# Swapping side chains on a minibinder for a Bacteroidota acyl carrier protein

The target is an acyl carrier protein from Bacteroidota, possibly a single domain of it.

Target sequence: MKGMNVAKKLFKVFESYGINLNGRQGNLHLKNDLHMDEVFINGLIFELEYVSKKNLEKEFGELELRPVSLMEEFVS

Starting binder: MFLEALKRAEEVAEKVKELMENGEEVPPELVEEAREAMLNLFEALRKENLREYRGIVRRIFWEGFLPFFLQQQQQ

Co-folded model of the target and the binder:
């Protein structure tokens, strides 16, 4: 139950940044493929942390910046 | 260090808000100032691991900067 609820919240976060996880965008690199501004990337990660209620234990630069990888990082 | 970054981000957000509410264009220099202020705030929050301030930072970003940056990004 909780895992599904968190996943829905994460989907909505990505959608608010224009990213649809039902298509090919799930494996596109936020910076290299989607060309997102650094402030948006930082804001997206922050929002994922906030709604998932997880503390990111990796350094920001060690994250794989692809939506599906980020989903795996924050889904409990 | 975080409190200084927070104060800075709030100050820049108010400047941007006032200009937008008055129908004035935000100068490119202020756009860059806002970008730097917000990035510094995110970094300070993570580096100092200040969980109790996440809600405040989210509000500043989501309500103060995100709509503005999205508007700029479309140009």
């Amino acid at each position: 139950m909780k895992g599904m609820n968190v996943a829905k919240k994460l989907f909505k976060v990505f959608e608010s940044y224009g990213i649809n996880l039902n298509g090919r965008q799930g494996n596109l690199h936020l910076k290299n493929d989607l060309h997102m501004d650094e402030v948006f990337i930082n804001g997206l990660i922050f929002e994922l942390e906030y709604v998932s209620k997880k503390n990111l234990e990796k350094e920001f630069g060690e994250l794989e910046l692809r939506p599906v990888s980020l989903m795996e990082e924050f889904v409990s | 260090m975080f409190l200084e970054a927070l104060k800075r981000a709030e100050e820049v957000a108010e400047k941007v808000k006032e200009l937008m509410e008055n129908g004035e264009e935000v100068p490119p220099e202020l756009v860059e100032e806002a970008r730097e202020a917000m990035l510094n705030l995110f970094e300070a929050l993570r580096k100092e691991n200040l969980r109790e301030y996440r809600g405040i930072v989210r509000r500043i970003f989501w309500e103060g900067f995100l709509p503005f940056f999205l508007q700029q990004q479309q140009q």

Every structure and binding verdict here comes from computation, not from experiment.

## Trial 1: R35L

R35L, on the binder's second helix, ranks worse, so the starting design remains the parent sequence. The arginine lies against target D37 and forms a salt bridge with it. The variant cannot be placed reliably on the target, but leucine has no charge to offer an aspartate, which is a plausible cause.

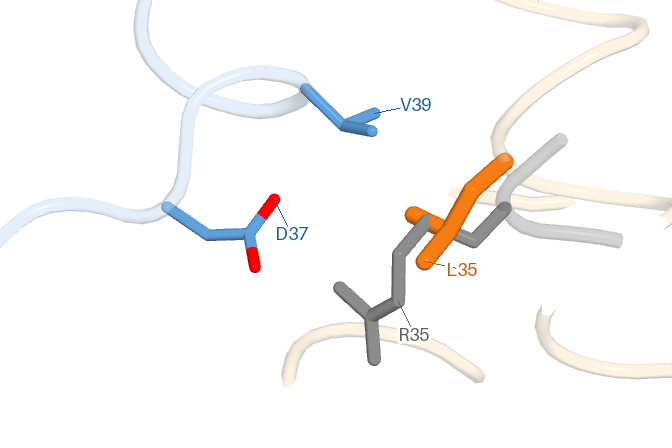
R35L near target D37 and V39, with the old side chain in gray, the new one in orange and target residues in blue. In every panel, a dashed line is a polar contact in that particular model; the discussion ignores those that don't recur across predictions.

## Trial 2: F61W

F61W, on helix 3, gives a better predicted binder and becomes the parent sequence. Phenylalanine rests only on target G43, whereas tryptophan also reaches target Y17, V39, F40 and E47 and hydrogen-bonds to Y17. A glycine leaves room on a helix surface, and the larger ring probably fills it while adding a polar NH. Elsewhere, binder R35 replaces M38 against target V39, and binder R46 loses a hydrogen bond to target N42.

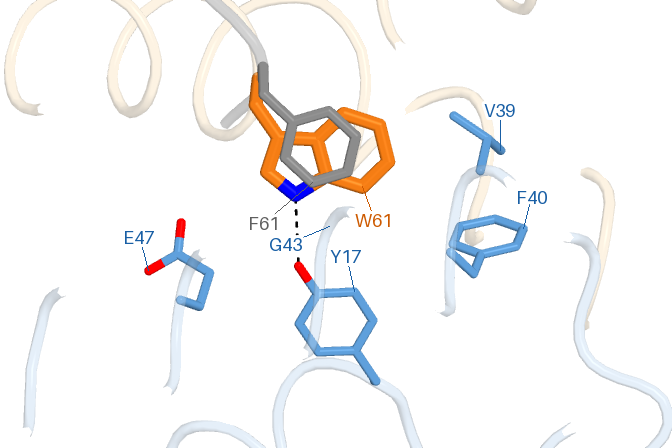
F61W among target Y17, V39, F40, G43 and E47.

## Trial 3: W62Q+L66R

With W62Q+L66R on helix 3, the modelled interface improves, and both swaps carry forward. Binder W62 lay against target S16 and E47; glutamine keeps the E47 contact and adds a hydrogen bond to it. Binder R66 gives up leucine's contact with target F40, stays on Y17 and hydrogen-bonds to the backbone of S16.

This patch seems to suit polar partners, even though binder R58 loses its salt bridge to target E47. Neither swap is tested alone, so the credit goes to the pair.

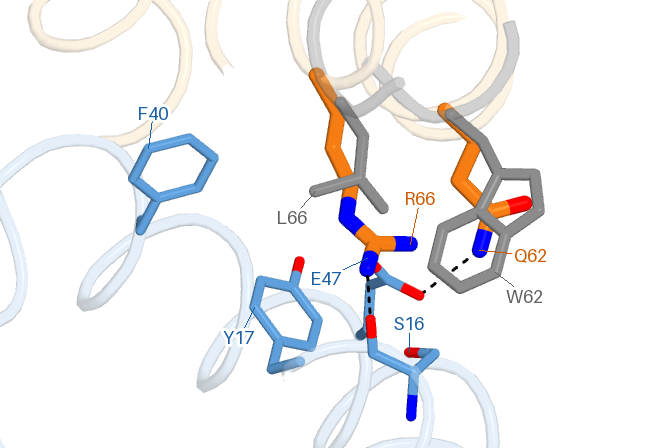
W62Q+L66R beside target S16, Y17, F40 and E47.

## Trial 4: M38I+R51N+R54K+R58H

M38I+R51N+R54K+R58H ranks higher, and all four swaps enter the parent sequence. On helix 2, I38 only grazes target V39, where methionine made fuller contact. On helix 3, N51 stays marginal, K54 keeps the contact with target Y50 and the hydrogen bond to target N55, and H58 lies on target F46 and Y50 as arginine did. These largely unchanged contacts do not explain the gain.

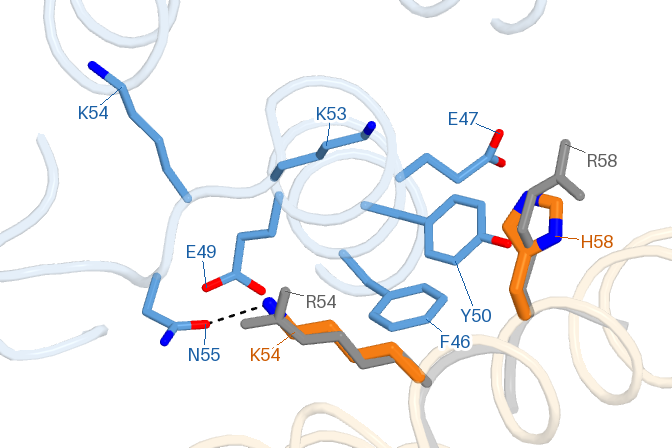
R54K+R58H with target F46, E47, E49, Y50, K53, K54 and N55.

## Trial 5: R35L+W61F+R66K+Q73L

R35L+W61F+R66K+Q73L is a far poorer predicted binder and is dropped. Binder L35 trades the salt bridge with target D37 for contact with V39. Binder F61 loses both hydrogen bonds, to target Y17 and E47, and no longer reaches V39 or F40.

In the parent sequence, R66 now also bonds to the side chain of target S16 and pairs with E47. Lysine keeps those interactions but loses the backbone bond, while binder L73 settles onto target F40. The earlier single swaps make positions 35 and 61 the likeliest culprits.

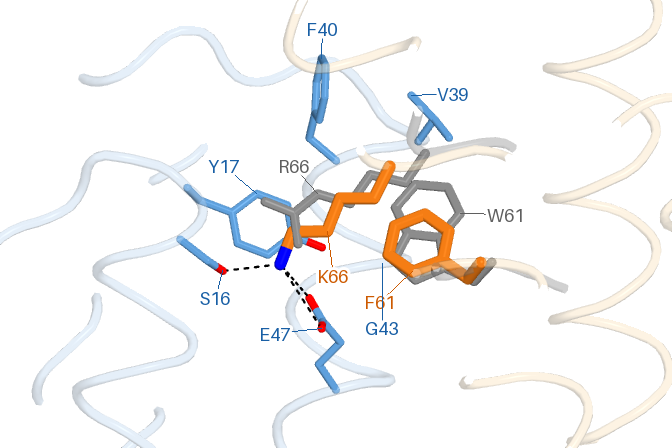
W61F+R66K against target S16, Y17, V39, F40, G43 and E47.

## Trial 6: L70E

L70E, late in helix 3, ranks about the same and is not kept. Glutamate lies against target F40 as leucine does, presumably using its methylene groups, although binder W61 loses its packing against target Y17. Position 70 apparently does not need a fully hydrophobic residue.

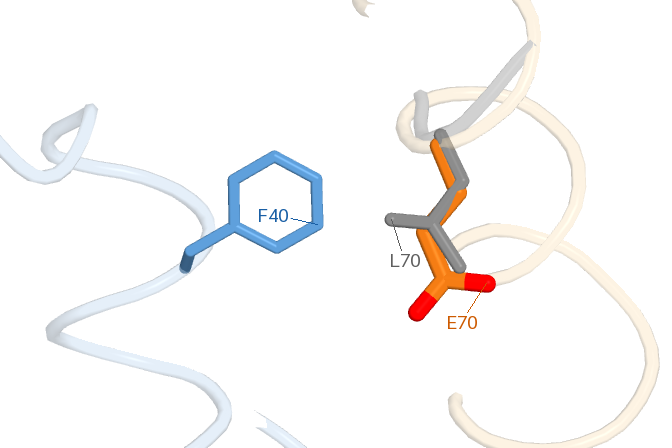
L70E next to target F40.

## Trial 7: L45I+N51Q+Q62H+R66S

The modelled interface deteriorates sharply with L45I+N51Q+Q62H+R66S, so the parent sequence stands. Binder I45 still meets target F46, and Q51 gains a hydrogen bond to target N55. However, serine is too short to reproduce the contacts of binder R66 with target S16, Y17 and E47, and binder positions 61 and 62 both lose their hydrogen bonds to E47. Dismantling that polar network probably outweighs the gains.

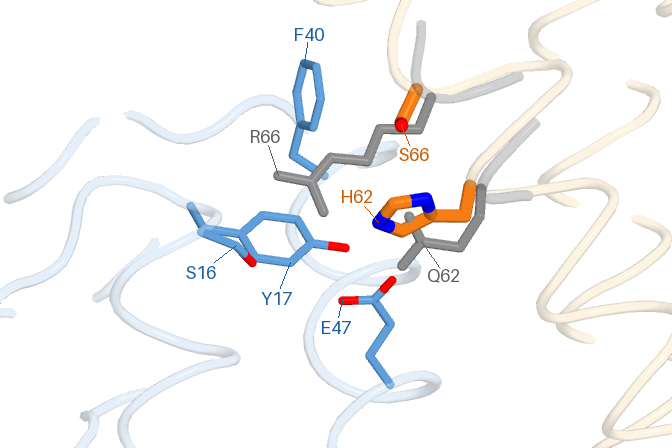
Q62H+R66S near target S16, Y17, F40 and E47.

## Trial 8: E32R+E33Q

E32R+E33Q leaves the ranking essentially unchanged and is not carried forward. Neither helix 2 position touches the target consistently, before or after, which may be why even a charge reversal passes unnoticed.

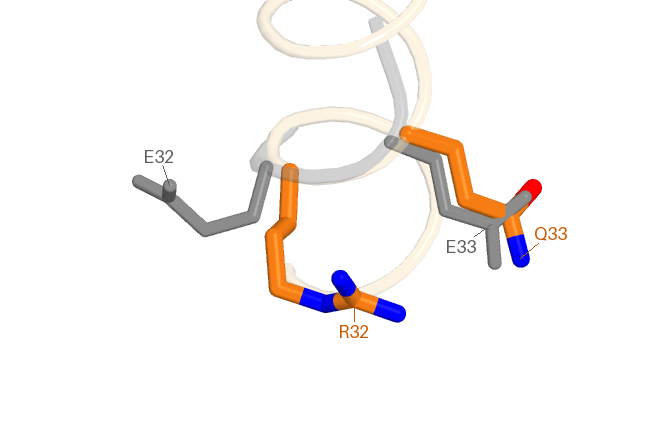
E32R+E33Q, with no target residue close enough to draw.

## Trial 9: R35K+N49H+W61K+L70Y

R35K+N49H+W61K+L70Y ranks far lower and is discarded. No dependable binding geometry emerges, so only the old contacts can guide us: binder R35 with target D37, loop residue N49 with target N55, and L70 with target F40. W61K is a natural suspect, since it puts a flexible, charged chain where a broad ring covered target Y17, V39, F40 and G43, but this trial does not isolate it.

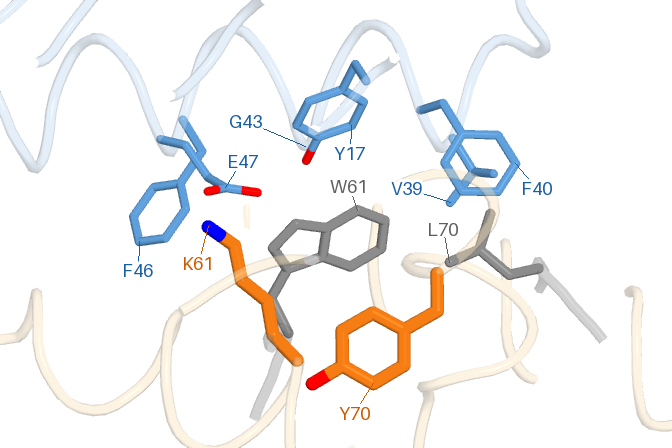
W61K+L70Y laid onto the earlier design's pose, with target Y17, V39, F40, G43, F46 and E47.

## Trial 10: K54I+V57G

K54I+V57G, both on helix 3, makes a much poorer predicted binder and is dropped. Isoleucine contacts target F46 and Y50 but cannot keep lysine's hydrogen bond to target N55. Glycine gives up most of valine's contact with target F46 and may also loosen the helix. Either swap, or both, could account for the fall.

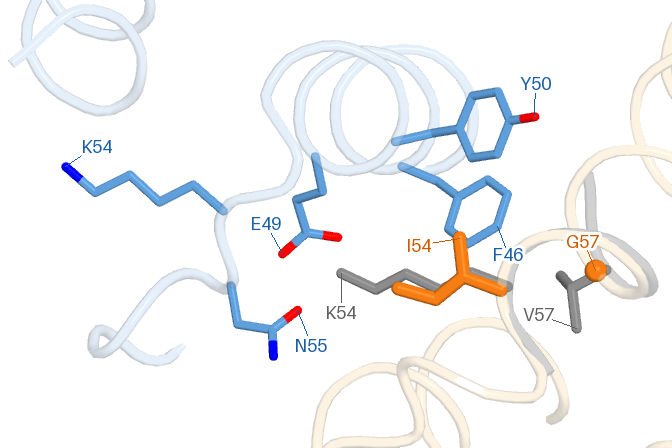
Binder swaps K54I+V57G facing target F46, E49, Y50, K54 and N55.

## Trial 11: Q73A

Q73A, near the binder's C-terminus, ranks level with the parent sequence and is not adopted. Glutamine only brushes target F40 and alanine makes no lasting contact, so there seems little to lose.

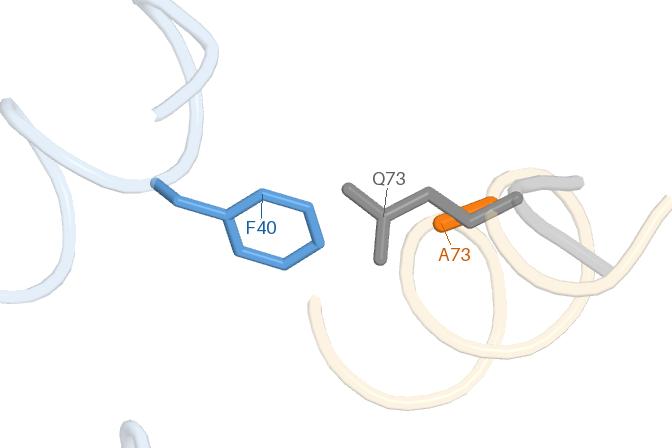
Q73A near target F40.

## Trial 12: K7A

With K7A the modelled interface holds steady, and the parent sequence stays. Neither side chain at this helix 1 position engages the target, which fits the result.

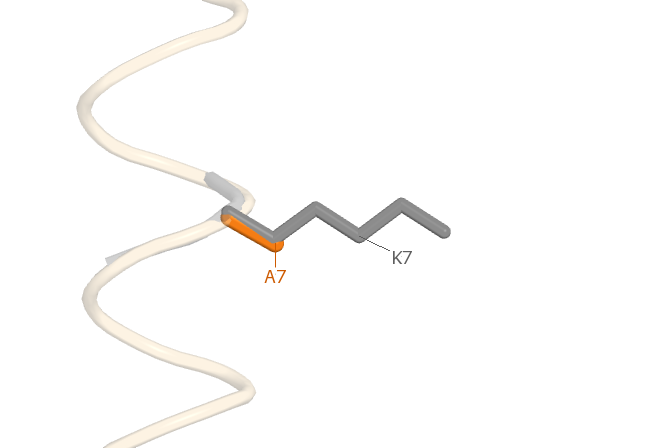
K7A, with no target residue within drawing range.

## Trial 13: F42Y

F42Y, on helix 2, ranks lower, so phenylalanine is retained. Both rings sit on target N42, G43 and F46. Elsewhere, binder N49 loses its hydrogen bond to target N55, and binder K54 gains contact with target F46. The added hydroxyl may be awkward to accommodate or may shift the binder, though the ring's own contacts reveal no cause.

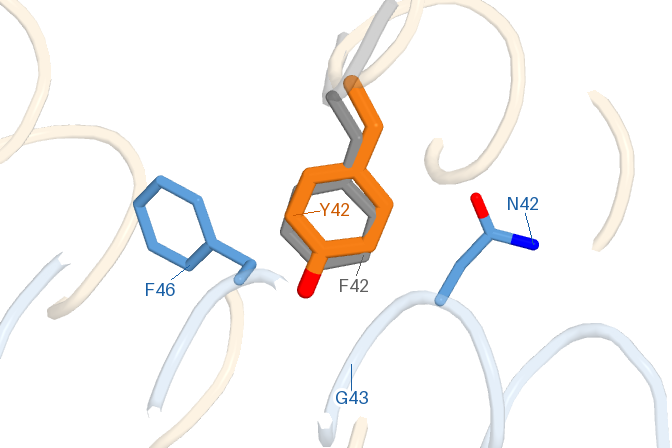
F42Y against target N42, G43 and F46.

## Trial 14: R35M+V57W+R66N+F69W

R35M+V57W+R66N+F69W ranks far worse and is set aside. Its placement on the target is too uncertain to read new contacts. The swaps remove both arginines that pair with target D37 and E47, and they add bulk where binder V57 meets target F46 and binder F69 meets target V39 and F40. Lost charge pairing and crowding are both plausible.

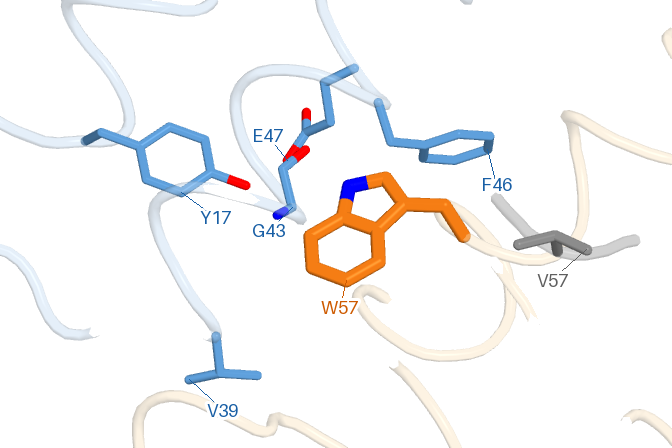
V57W laid onto the earlier design's pose, with target Y17, V39, G43, F46 and E47.

## Trial 15: E21D

E21D is neither a better nor a poorer predicted binder, and the parent sequence is unchanged. The swap shortens an acidic side chain on helix 1 that has no stable target contact in either form.

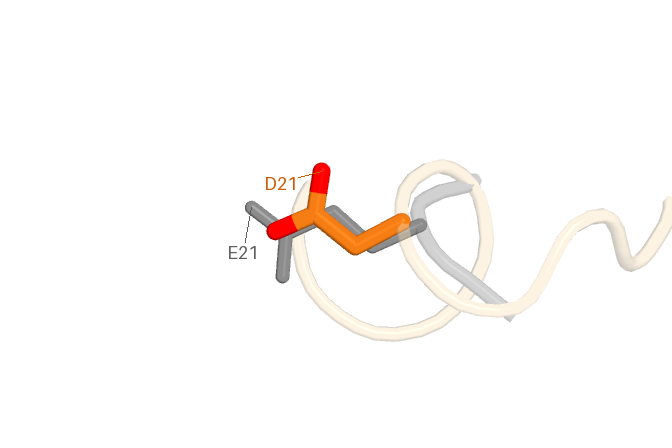
E21D, with no target residue near enough to show.

## Trial 16: R35L+V57M

Under R35L+V57M the modelled interface deteriorates, and neither swap is kept. Methionine preserves the contact with target F46, while leucine again exchanges the target D37 salt bridge for contact with V39. Binder W61 also loses its packing against target Y17. Since R35L ranks worse alone in trial 1, methionine need not be at fault.

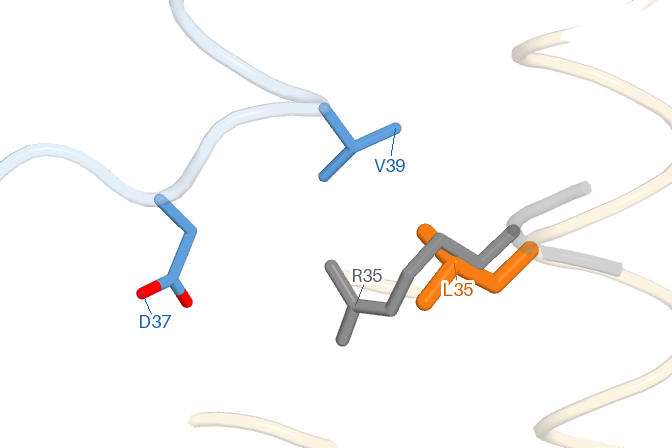
R35L beside target D37 and V39.

## Trial 17: L19Y+E21D+R35A+F68L

L19Y+E21D+R35A+F68L ranks worse and is dropped. Binder positions 19, 21 and 68 have no regular target contact, whereas R35A removes the salt bridge to target D37. Binder F69 also loses target F40, and gains such as a salt bridge from binder R46 to target E49 do not compensate. Position 35 is again the likely cause, although the other swaps could disturb the binder's own packing.

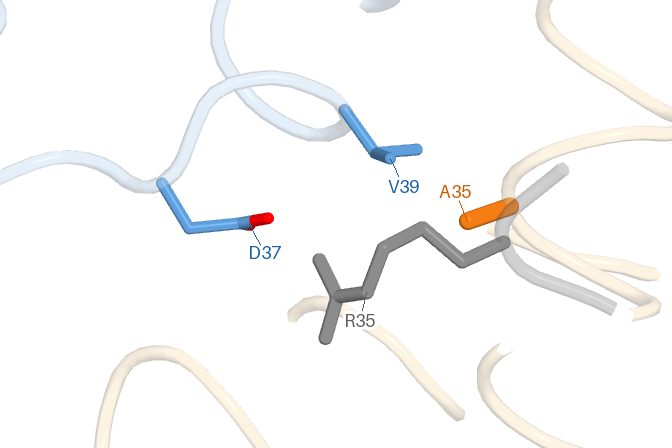
R35A near target D37 and V39.

## What the target wants

The best design comes from trial 4 and carries M38I+R51N+R54K+R58H+F61W+W62Q+L66R. It is a far better predicted binder than the start, with a confidently modelled interface.

Final binder: MFLEALKRAEEVAEKVKELMENGEEVPPELVEEAREAILNLFEALRKENLNEYKGIVHRIWQEGFRPFFLQQQQQ

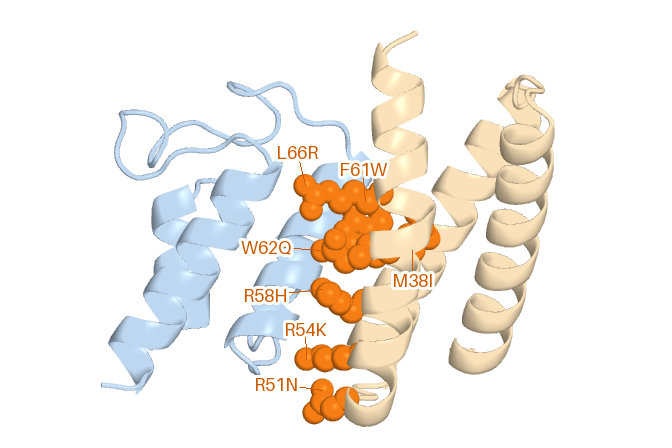
The final complex, with the target in pale blue, the binder in pale orange and side chains that differ from the start as orange spheres.

The predictions favor tryptophan at binder position 61, covering target G43 and its neighbors while hydrogen-bonding to Y17 and E47. Beside it they favor long polar side chains, with binder Q62 bonding to target E47 and binder R66 linking target S16 and E47. They also favor arginine at 35, opposite target D37. Every variant that replaces it ranks lower, although only leucine is tested alone.

Around target F46 and Y50, the favored design packs binder F42, L45, V57 and H58, while binder N49 and K54 hydrogen-bond to target N55. Binder L39 and R46 meet target N42 but are never varied, and binder F69 covers target V39 and F40.

The predictions argue against tyrosine at 42, a smaller residue at 61, and combinations that shorten R66 or pair isoleucine at 54 with glycine at 57. Binder positions 7, 21, 32, 33, 70 and 73 each tolerate a swap, without predicted benefit.